# Designing a minibinder against a DUF3846 protein

A phenylalanine stands out from a helical stretch of the target, a DUF3846 domain-containing protein from Bacillaceae, with leucines nearby and charged residues at the margins. The binder is a helical miniprotein of 78 residues. All structures and binding outcomes here are computed predictions, with no measurements behind them.

Target sequence: MQKTMKKAGKGLSIEFNLDESKFKESIVDIPAEADYKTYNSIIGSQSIDIVEFNEQYDIVVDDEGLLVSRNPIIRVHTPYGTVDLAGKLLFLRRVDTDEGISSSGMNPGEVLELLFKLDSNIELIGVCNL

Starting binder: DDDDDWTAEDFKKFVNETLIPYFQENIGYYSEEVREELKSMLKEILEYADERGGGDLSYDEPIPLVMKFRPFLLDGKQ

A model of the two together, with the target as the first chain:
Amino acid sequence: MQKTMKKAGKGLSIEFNLDESKFKESIVDIPAEADYKTYNSIIGSQSIDIVEFNEQYDIVVDDEGLLVSRNPIIRVHTPYGTVDLAGKLLFLRRVDTDEGISSSGMNPGEVLELLFKLDSNIELIGVCNL
Amino acid sequence: DDDDDWTAEDFKKFVNETLIPYFQENIGYYSEEVREELKSMLKEILEYADERGGGDLSYDEPIPLVMKFRPFLLDGKQ
Repeated sequence: MQKTMKKAGKGLSIEFNLDESKFKESIVDIPAEADYKTYNSIIGSQSIDIVEFNEQYDIVVDDEGLLVSRNPIIRVHTPYGTVDLAGKLLFLRRVDTDEGISSSGMNPGEVLELLFKLDSNIELIGVCNL
Repeated sequence: DDDDDWTAEDFKKFVNETLIPYFQENIGYYSEEVREELKSMLKEILEYADERGGGDLSYDEPIPLVMKFRPFLLDGKQ
């Protein structure tokens, strides 16, 4: 592990509930030593992809989410352009380590900032078909 | 910054610089009844922040307080 110390904190999980036609937010615990197995468990995947949302935050998502039948497809507007991601999205803090960029739990301010920024930066654009 | 913990002062700053301006910018979308409810809620959360005292806030402290505002977010929020 890296020079930057990862800290226990919170993650912001976003999913689209097809039955209610609404986005649902969940705030989840992220242990200090969280790794890909922790993230897979949270988002219900077998392999993760990490997508940069901005300089401060990452999105963890199912690497094979577009191959999952009936998975919602969510368009995310970032400073770098739009990205289309399928399934549950887990937002975490970006941390710079000796081994590269990694992800960590967030403090209360970060969770709250994301809740207000995502209001206008995510949208459902479709559902995956087989 | 490197400061991963929030203080009551950080929370007060969030309320004054993010929460209040969001609702002020969107005030036209709310009924008079909702506006009064929001004013009361904002006053309570500011008083909490002013009176809390020093030290770091636990994760269980500011998030539930701000989540009370969740139903009043605009643009199709859940």

That phenylalanine is target F116. At the start, binder F14, L19, Y22 and L73 surround it, while binder W6, F14, I63 and V66 meet target L112. Binder D4 and R70 form salt bridges with target R93 and E25, respectively. Each variant makes substitutions in the running best, initially this design, and is compared with it.

## 1. What do E44A, R70F and L74K do?

Predicted affinity is lower, and no reliable pose emerges. In helix 3, binder R70 paired with target E25, which phenylalanine cannot do. Binder L74 only grazed the target and E44, in helix 2, made no lasting contact, so the salt bridge is the likeliest loss.

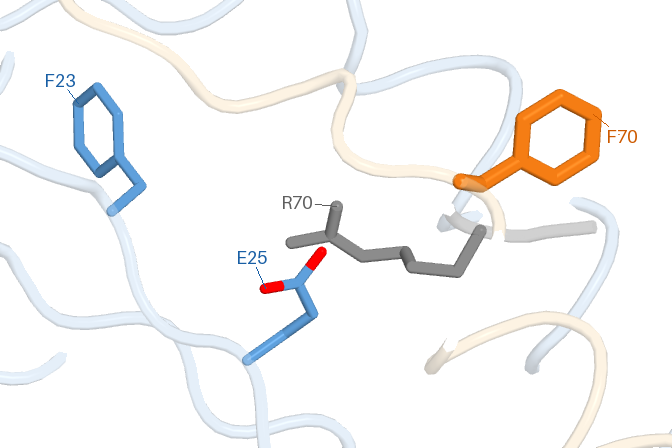
R70F near target F23 and E25, with the old side chain gray, the new one orange and target residues blue. The close-ups each come from a single predicted structure, whose polar contacts are dashed; the description keeps to bonds found in a majority of the models.

## 2. How does the binder take F14L, L19G and R70Q?

It is expected to be a weaker binder, with no dependable placement. In helix 1, F14 covered target L112 and F116, and L19 also met F116. Smaller residues probably thin this hydrophobic cover, while glutamine gives up the charge that paired with target E25.

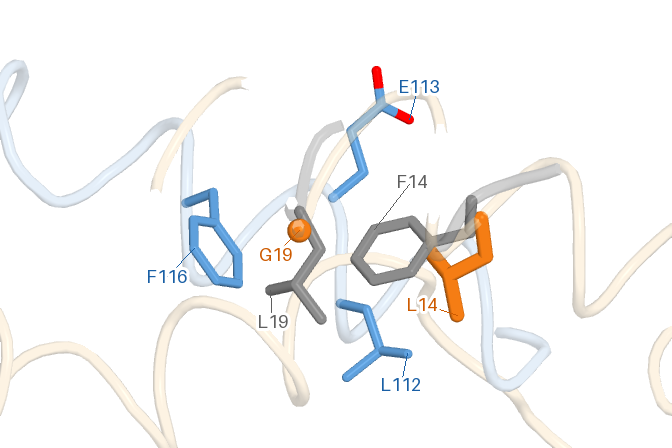
F14L and L19G, laid onto the earlier pose, near target L112, E113 and F116.

## 3. What follows from N16K, L46Y and Y59D?

Predicted binding is essentially unchanged, so the starting design stays. Binder positions 16 and 46, in helices 1 and 2, have no steady contact before or after. Loop residue Y59 lay against target K10, N107 and P108; aspartate keeps only P108. The ring appears dispensable in this setting.

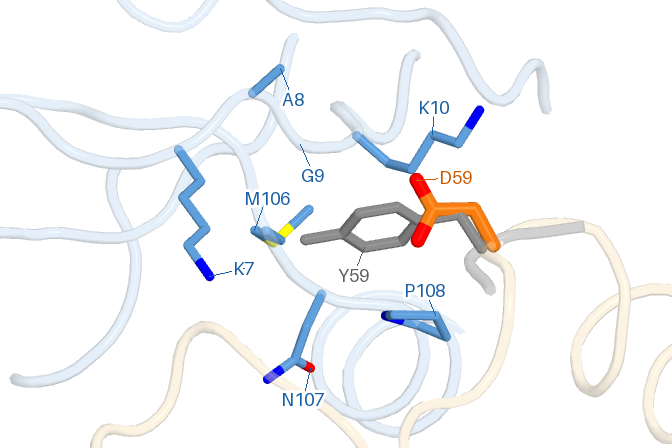
Y59D beside target K10, N107 and P108.

## 4. And if Y59D comes with Y29D and R70F?

Predicted binding is reduced, and the pose becomes uncertain. Y59D was just tolerated, so suspicion falls on losing the bridge from binder R70 to target E25. Binder Y29 had no steady contact, though an aspartate there might unsettle helix 1.

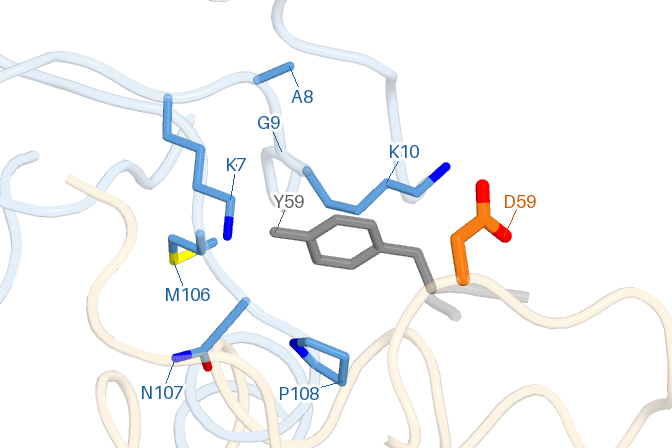
Y59D, laid onto the earlier pose, beside target K10, N107 and P108.

## 5. Where do D3P, W6Y and P64D lead?

Predicted affinity is much higher, and this variant becomes the running best. In the binder's opening loop, Y6 keeps tryptophan's contacts with target P108 and G109 but leaves L112. Elsewhere, binder F11 reaches target L112, T18 meets F116, and D60 forms a salt bridge with K10.

Positions 3 and 64 make no steady contact. Proline may stiffen the loop, and removing one from helix 3 may help it settle, but no single substitution can be credited.

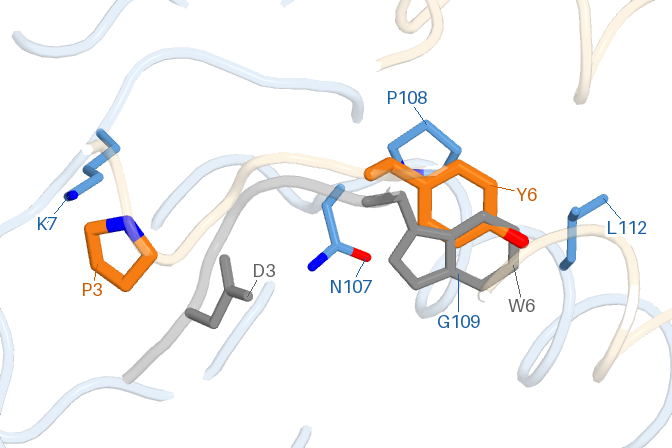
W6Y and D3P near target N107, P108, G109 and L112.

## 6. What comes of D2N, Y59P and R70F?

This variant is expected to be a weaker binder. In the running best, R70 bridges target E25 and D119 and hydrogen-bonds to the L115 backbone. F70 rests against target E25, L115 and F116 without those polar bonds. Binder N2 also loses the salt bridge to target K7, and P59 merely brushes P108, so several losses may add up.

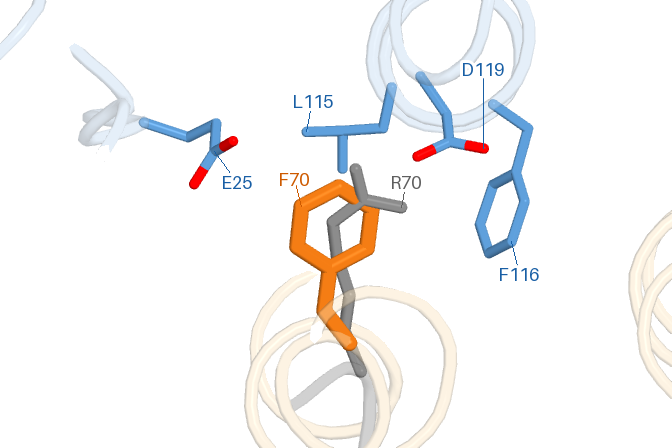
R70F among target E25, L115, F116 and D119.

## 7. How do Y6F, Y59F and I63A fare?

Predicted binding is greatly reduced. Binder I63, in helix 3, sat against target I27, P108 and V111, a hydrophobic patch that alanine seems too short to fill. The binder shifts: its F59 moves onto that patch, F6 adds target L112, and D60 loses its bridge to target K10.

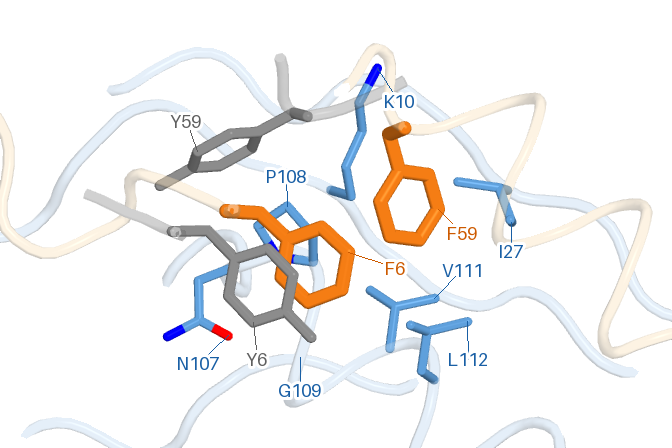
Y59F and Y6F near target K10, I27, P108, V111 and L112.

## 8. What happens with S58T, I63N and R70M?

Predicted affinity falls sharply, and the binder finds no convincing pose. Asparagine puts a polar amide where I63 met hydrophobic target residues, and methionine cannot reproduce R70's salt bridges or hydrogen bond. Both probably matter more than loop residue S58, which only skimmed target P108.

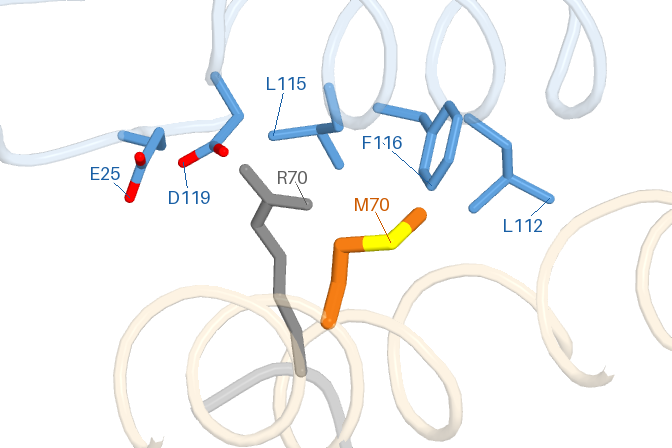
R70M near target E25, L115, F116 and D119.

## 9. What is the effect of F11Q, I63M and L73Q?

A much weaker binder is expected, with no settled placement. Glutamines replace F11 in helix 1 and L73 in helix 3, which lay against target L112 and F116, respectively. Amides are likely poor partners for those surfaces. M63 stays hydrophobic, and its own effect cannot be separated.

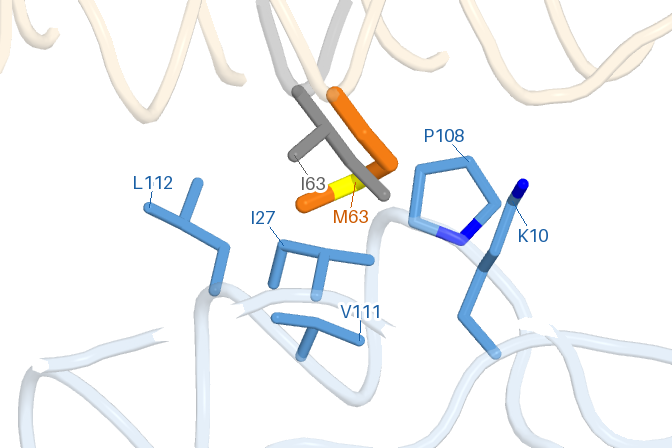
I63M near target I27, P108 and V111.

## 10. What about D60T, I63W and L73Y?

Predicted affinity is lower. Binder W63 spreads over more of the target, including L12, E25, I27, V111 and L115, and Y73 still meets F116. However, T60 loses the bridge to target K10, and binder M67 and R70 leave L115, with R70 bonding to the F23 backbone instead. The large ring may gain its contacts at its neighbors' expense.

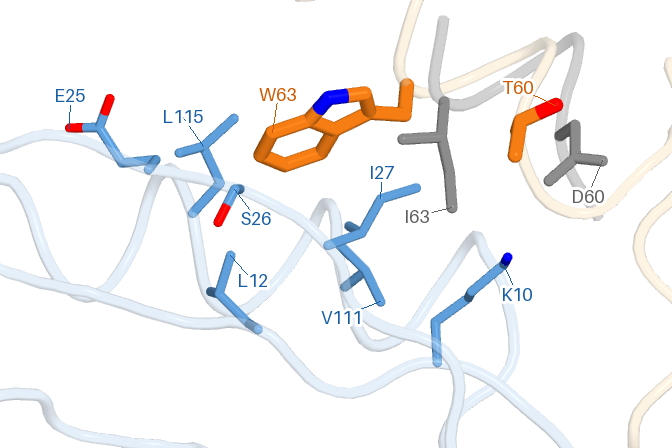
I63W and D60T near target K10, L12, E25, I27, V111 and L115.

## 11. How do Y6V, D60P and I63Y play out?

Predicted binding drops steeply, leaving no trustworthy pose. Valine removes the ring that lay on target P108 and G109, and proline removes the charge that paired with target K10. Tyrosine may also be too bulky for the spot I63 occupied.

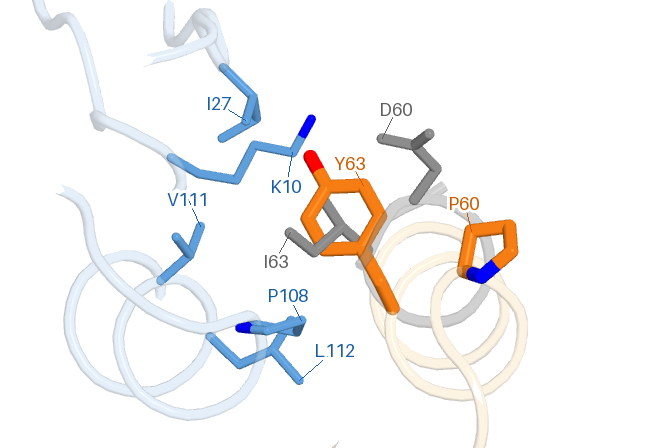
I63Y and D60P near target K10, I27, P108 and V111.

## 12. What results from S58T, Y59K and R70E?

The variant is expected to bind far more weakly, and its position is unresolved. Binder R70 paired with acidic target E25 and D119, which would probably repel glutamate. Lysine at 59 likewise brings a positive charge toward target K10. S58T is a milder change at the rim.

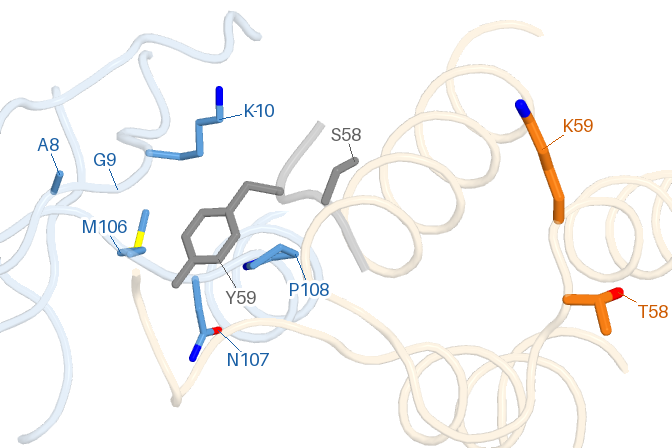
Y59K and S58T, laid onto the earlier pose, near target K10, N107 and P108.

## 13. What do Y6F, L19A and R70Y bring?

Predicted binding is improved, and all three pass into the running best. Binder Y70 gives up arginine's salt bridges but keeps the hydrogen bond to the target L115 backbone, while its ring lies against L115 and F116. Tyrosine plausibly suits a spot that offers both hydrophobic surface and a polar partner.

Binder F6 stays on target P108 and G109. A19 hardly reaches target F116, but binder M41 in helix 2 now meets it. Binder K77 gains a bridge to target D119, while F11 leaves L112.

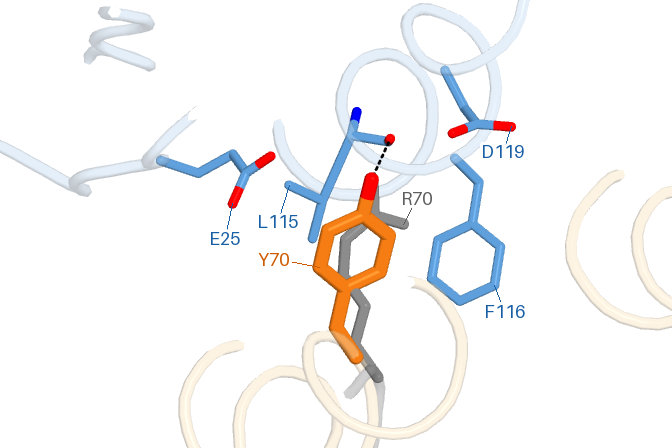
R70Y among target E25, L115, F116 and D119.

## 14. What changes with F6Y, Y22F and Y70F?

Predicted affinity is much lower. Binder F70 still lies against target L115 and F116 but lacks the hydroxyl for the backbone hydrogen bond. Y6 keeps the same partners, and F22 in helix 1 adds target D119, while binder M41 leaves F116. The missing hydrogen bond is a plausible cause.

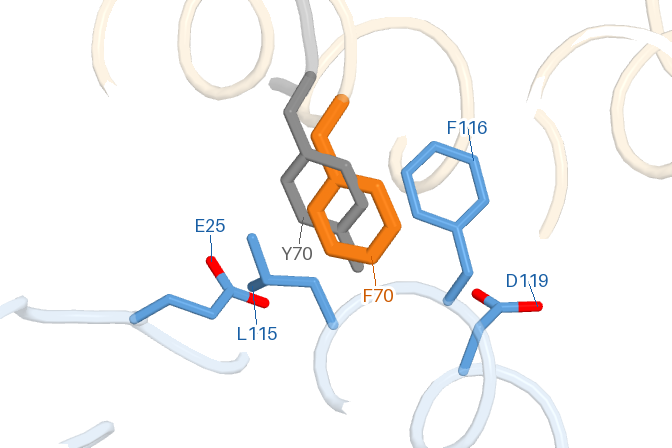
Y70F beside target L115 and F116, with E25 and D119 nearby.

## 15. Suppose F6Y and Y70F are joined by R35Q?

A far weaker binder is again expected. Position 35, in helix 2, has no steady contact either way. Binder F70 loses the hydrogen bond and trades target F116 for E25, M41 leaves F116, and P3 loses a backbone bond to target N107. With Y22 intact, the two shared substitutions look more responsible.

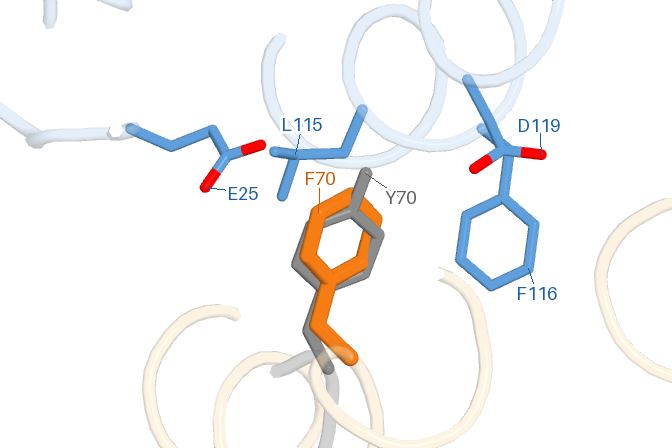
Y70F near target E25, L115, F116 and D119.

## 16. And with Y22F, S40G and Y70F?

Predicted binding is reduced, though less severely. Binder F22 again adds target D119, and position 40 in helix 2 has no steady contact. The hydrogen bond to target L115 and the M41 contact with F116 both disappear again. Y70F is common to these three variants, which implicates the hydroxyl without isolating it. Keeping F6 may soften the loss.

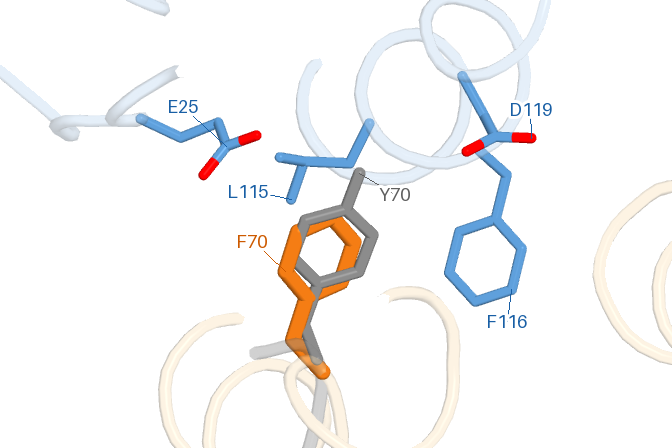
Y70F with target E25, L115, F116 and D119 around it.

## 17. How does the design respond to F14N, Y70D and L74Y?

Predicted affinity is far lower, with no credible pose. Small polar residues replace binder F14, which covered target L112 and F116, and Y70, which covered L115 and F116. This probably strips the hydrophobic center, and D70 may clash in charge with target E25. Binder L74 was only peripheral.

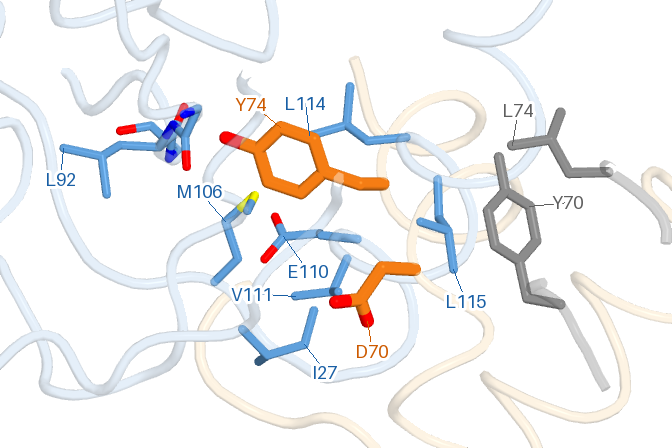
Y70D and L74Y, laid onto the earlier pose, with target I27, V111, L114 and L115.

## 18. What do Y59R, I63F and Y70K produce?

Predicted binding is heavily reduced, and the binder shifts. Its K70 turns from target L115 and F116 to bond with E25, while R59 has no steady contact. F63 adds target K10 and N107, but binder T18 and M41 leave F116. The new contacts seem a poor exchange for the old arrangement.

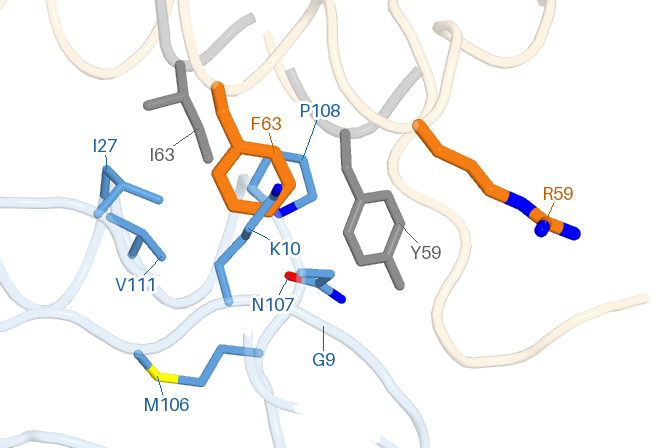
I63F and Y59R near target K10, I27, N107, P108 and V111.

## 19. Where do D2A, D4E and Y22E leave the binder?

It is expected to be a much weaker binder, lacking a reliable pose. Y22E swaps a ring on target F116 for a charge, probably the largest cost. Binder D4 touched target K7 and bridged R93, and the longer glutamate may disturb that geometry. D2 had no steady contact by this stage.

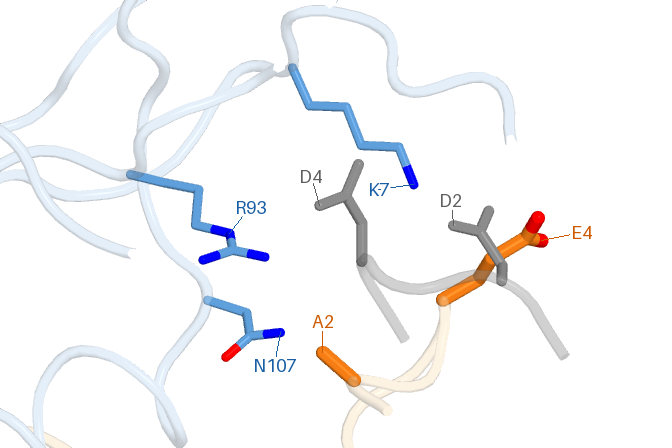
D4E and D2A near target K7, R93 and N107.

## What this target wants

The best design overall is variant 13, which differs from the start by D3P, W6F, L19A, P64D and R70Y. Its predicted affinity is much higher than the starting design's, and its interface is modelled with confidence.

Final binder: DDPDDFTAEDFKKFVNETAIPYFQENIGYYSEEVREELKSMLKEILEYADERGGGDLSYDEPIDLVMKFYPFLLDGKQ

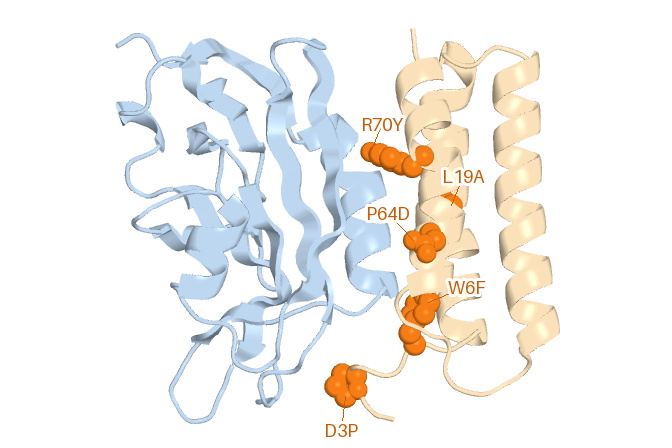
The final complex, with the target pale blue, the binder pale orange and side chains that differ from the start as orange spheres.

The predictions favor hydrophobic cover over target L112, L115 and F116, supplied by binder F14, T18, Y22, M41, V66, M67 and Y70. At position 70 they favor tyrosine, which both packs and hydrogen-bonds to the target L115 backbone. Position 63 does best with isoleucine against target I27, P108 and V111; every variant with a smaller, larger or polar residue there has lower predicted affinity.

Around this center, the favored design places aromatic rings at 6 and 59 against target P108, although the starting design tolerated aspartate at 59. Binder P3 makes a backbone bond to target N107. Salt bridges line the rim, from binder D4, D60, D75 and K77 to target R93, K10, K22 and D119, respectively.

The predictions argue against phenylalanine or an acid at 70, a positive charge at 59, and polar or charged replacements for the rings covering target F116. Because the substitutions came in groups, each of these preferences remains an inference.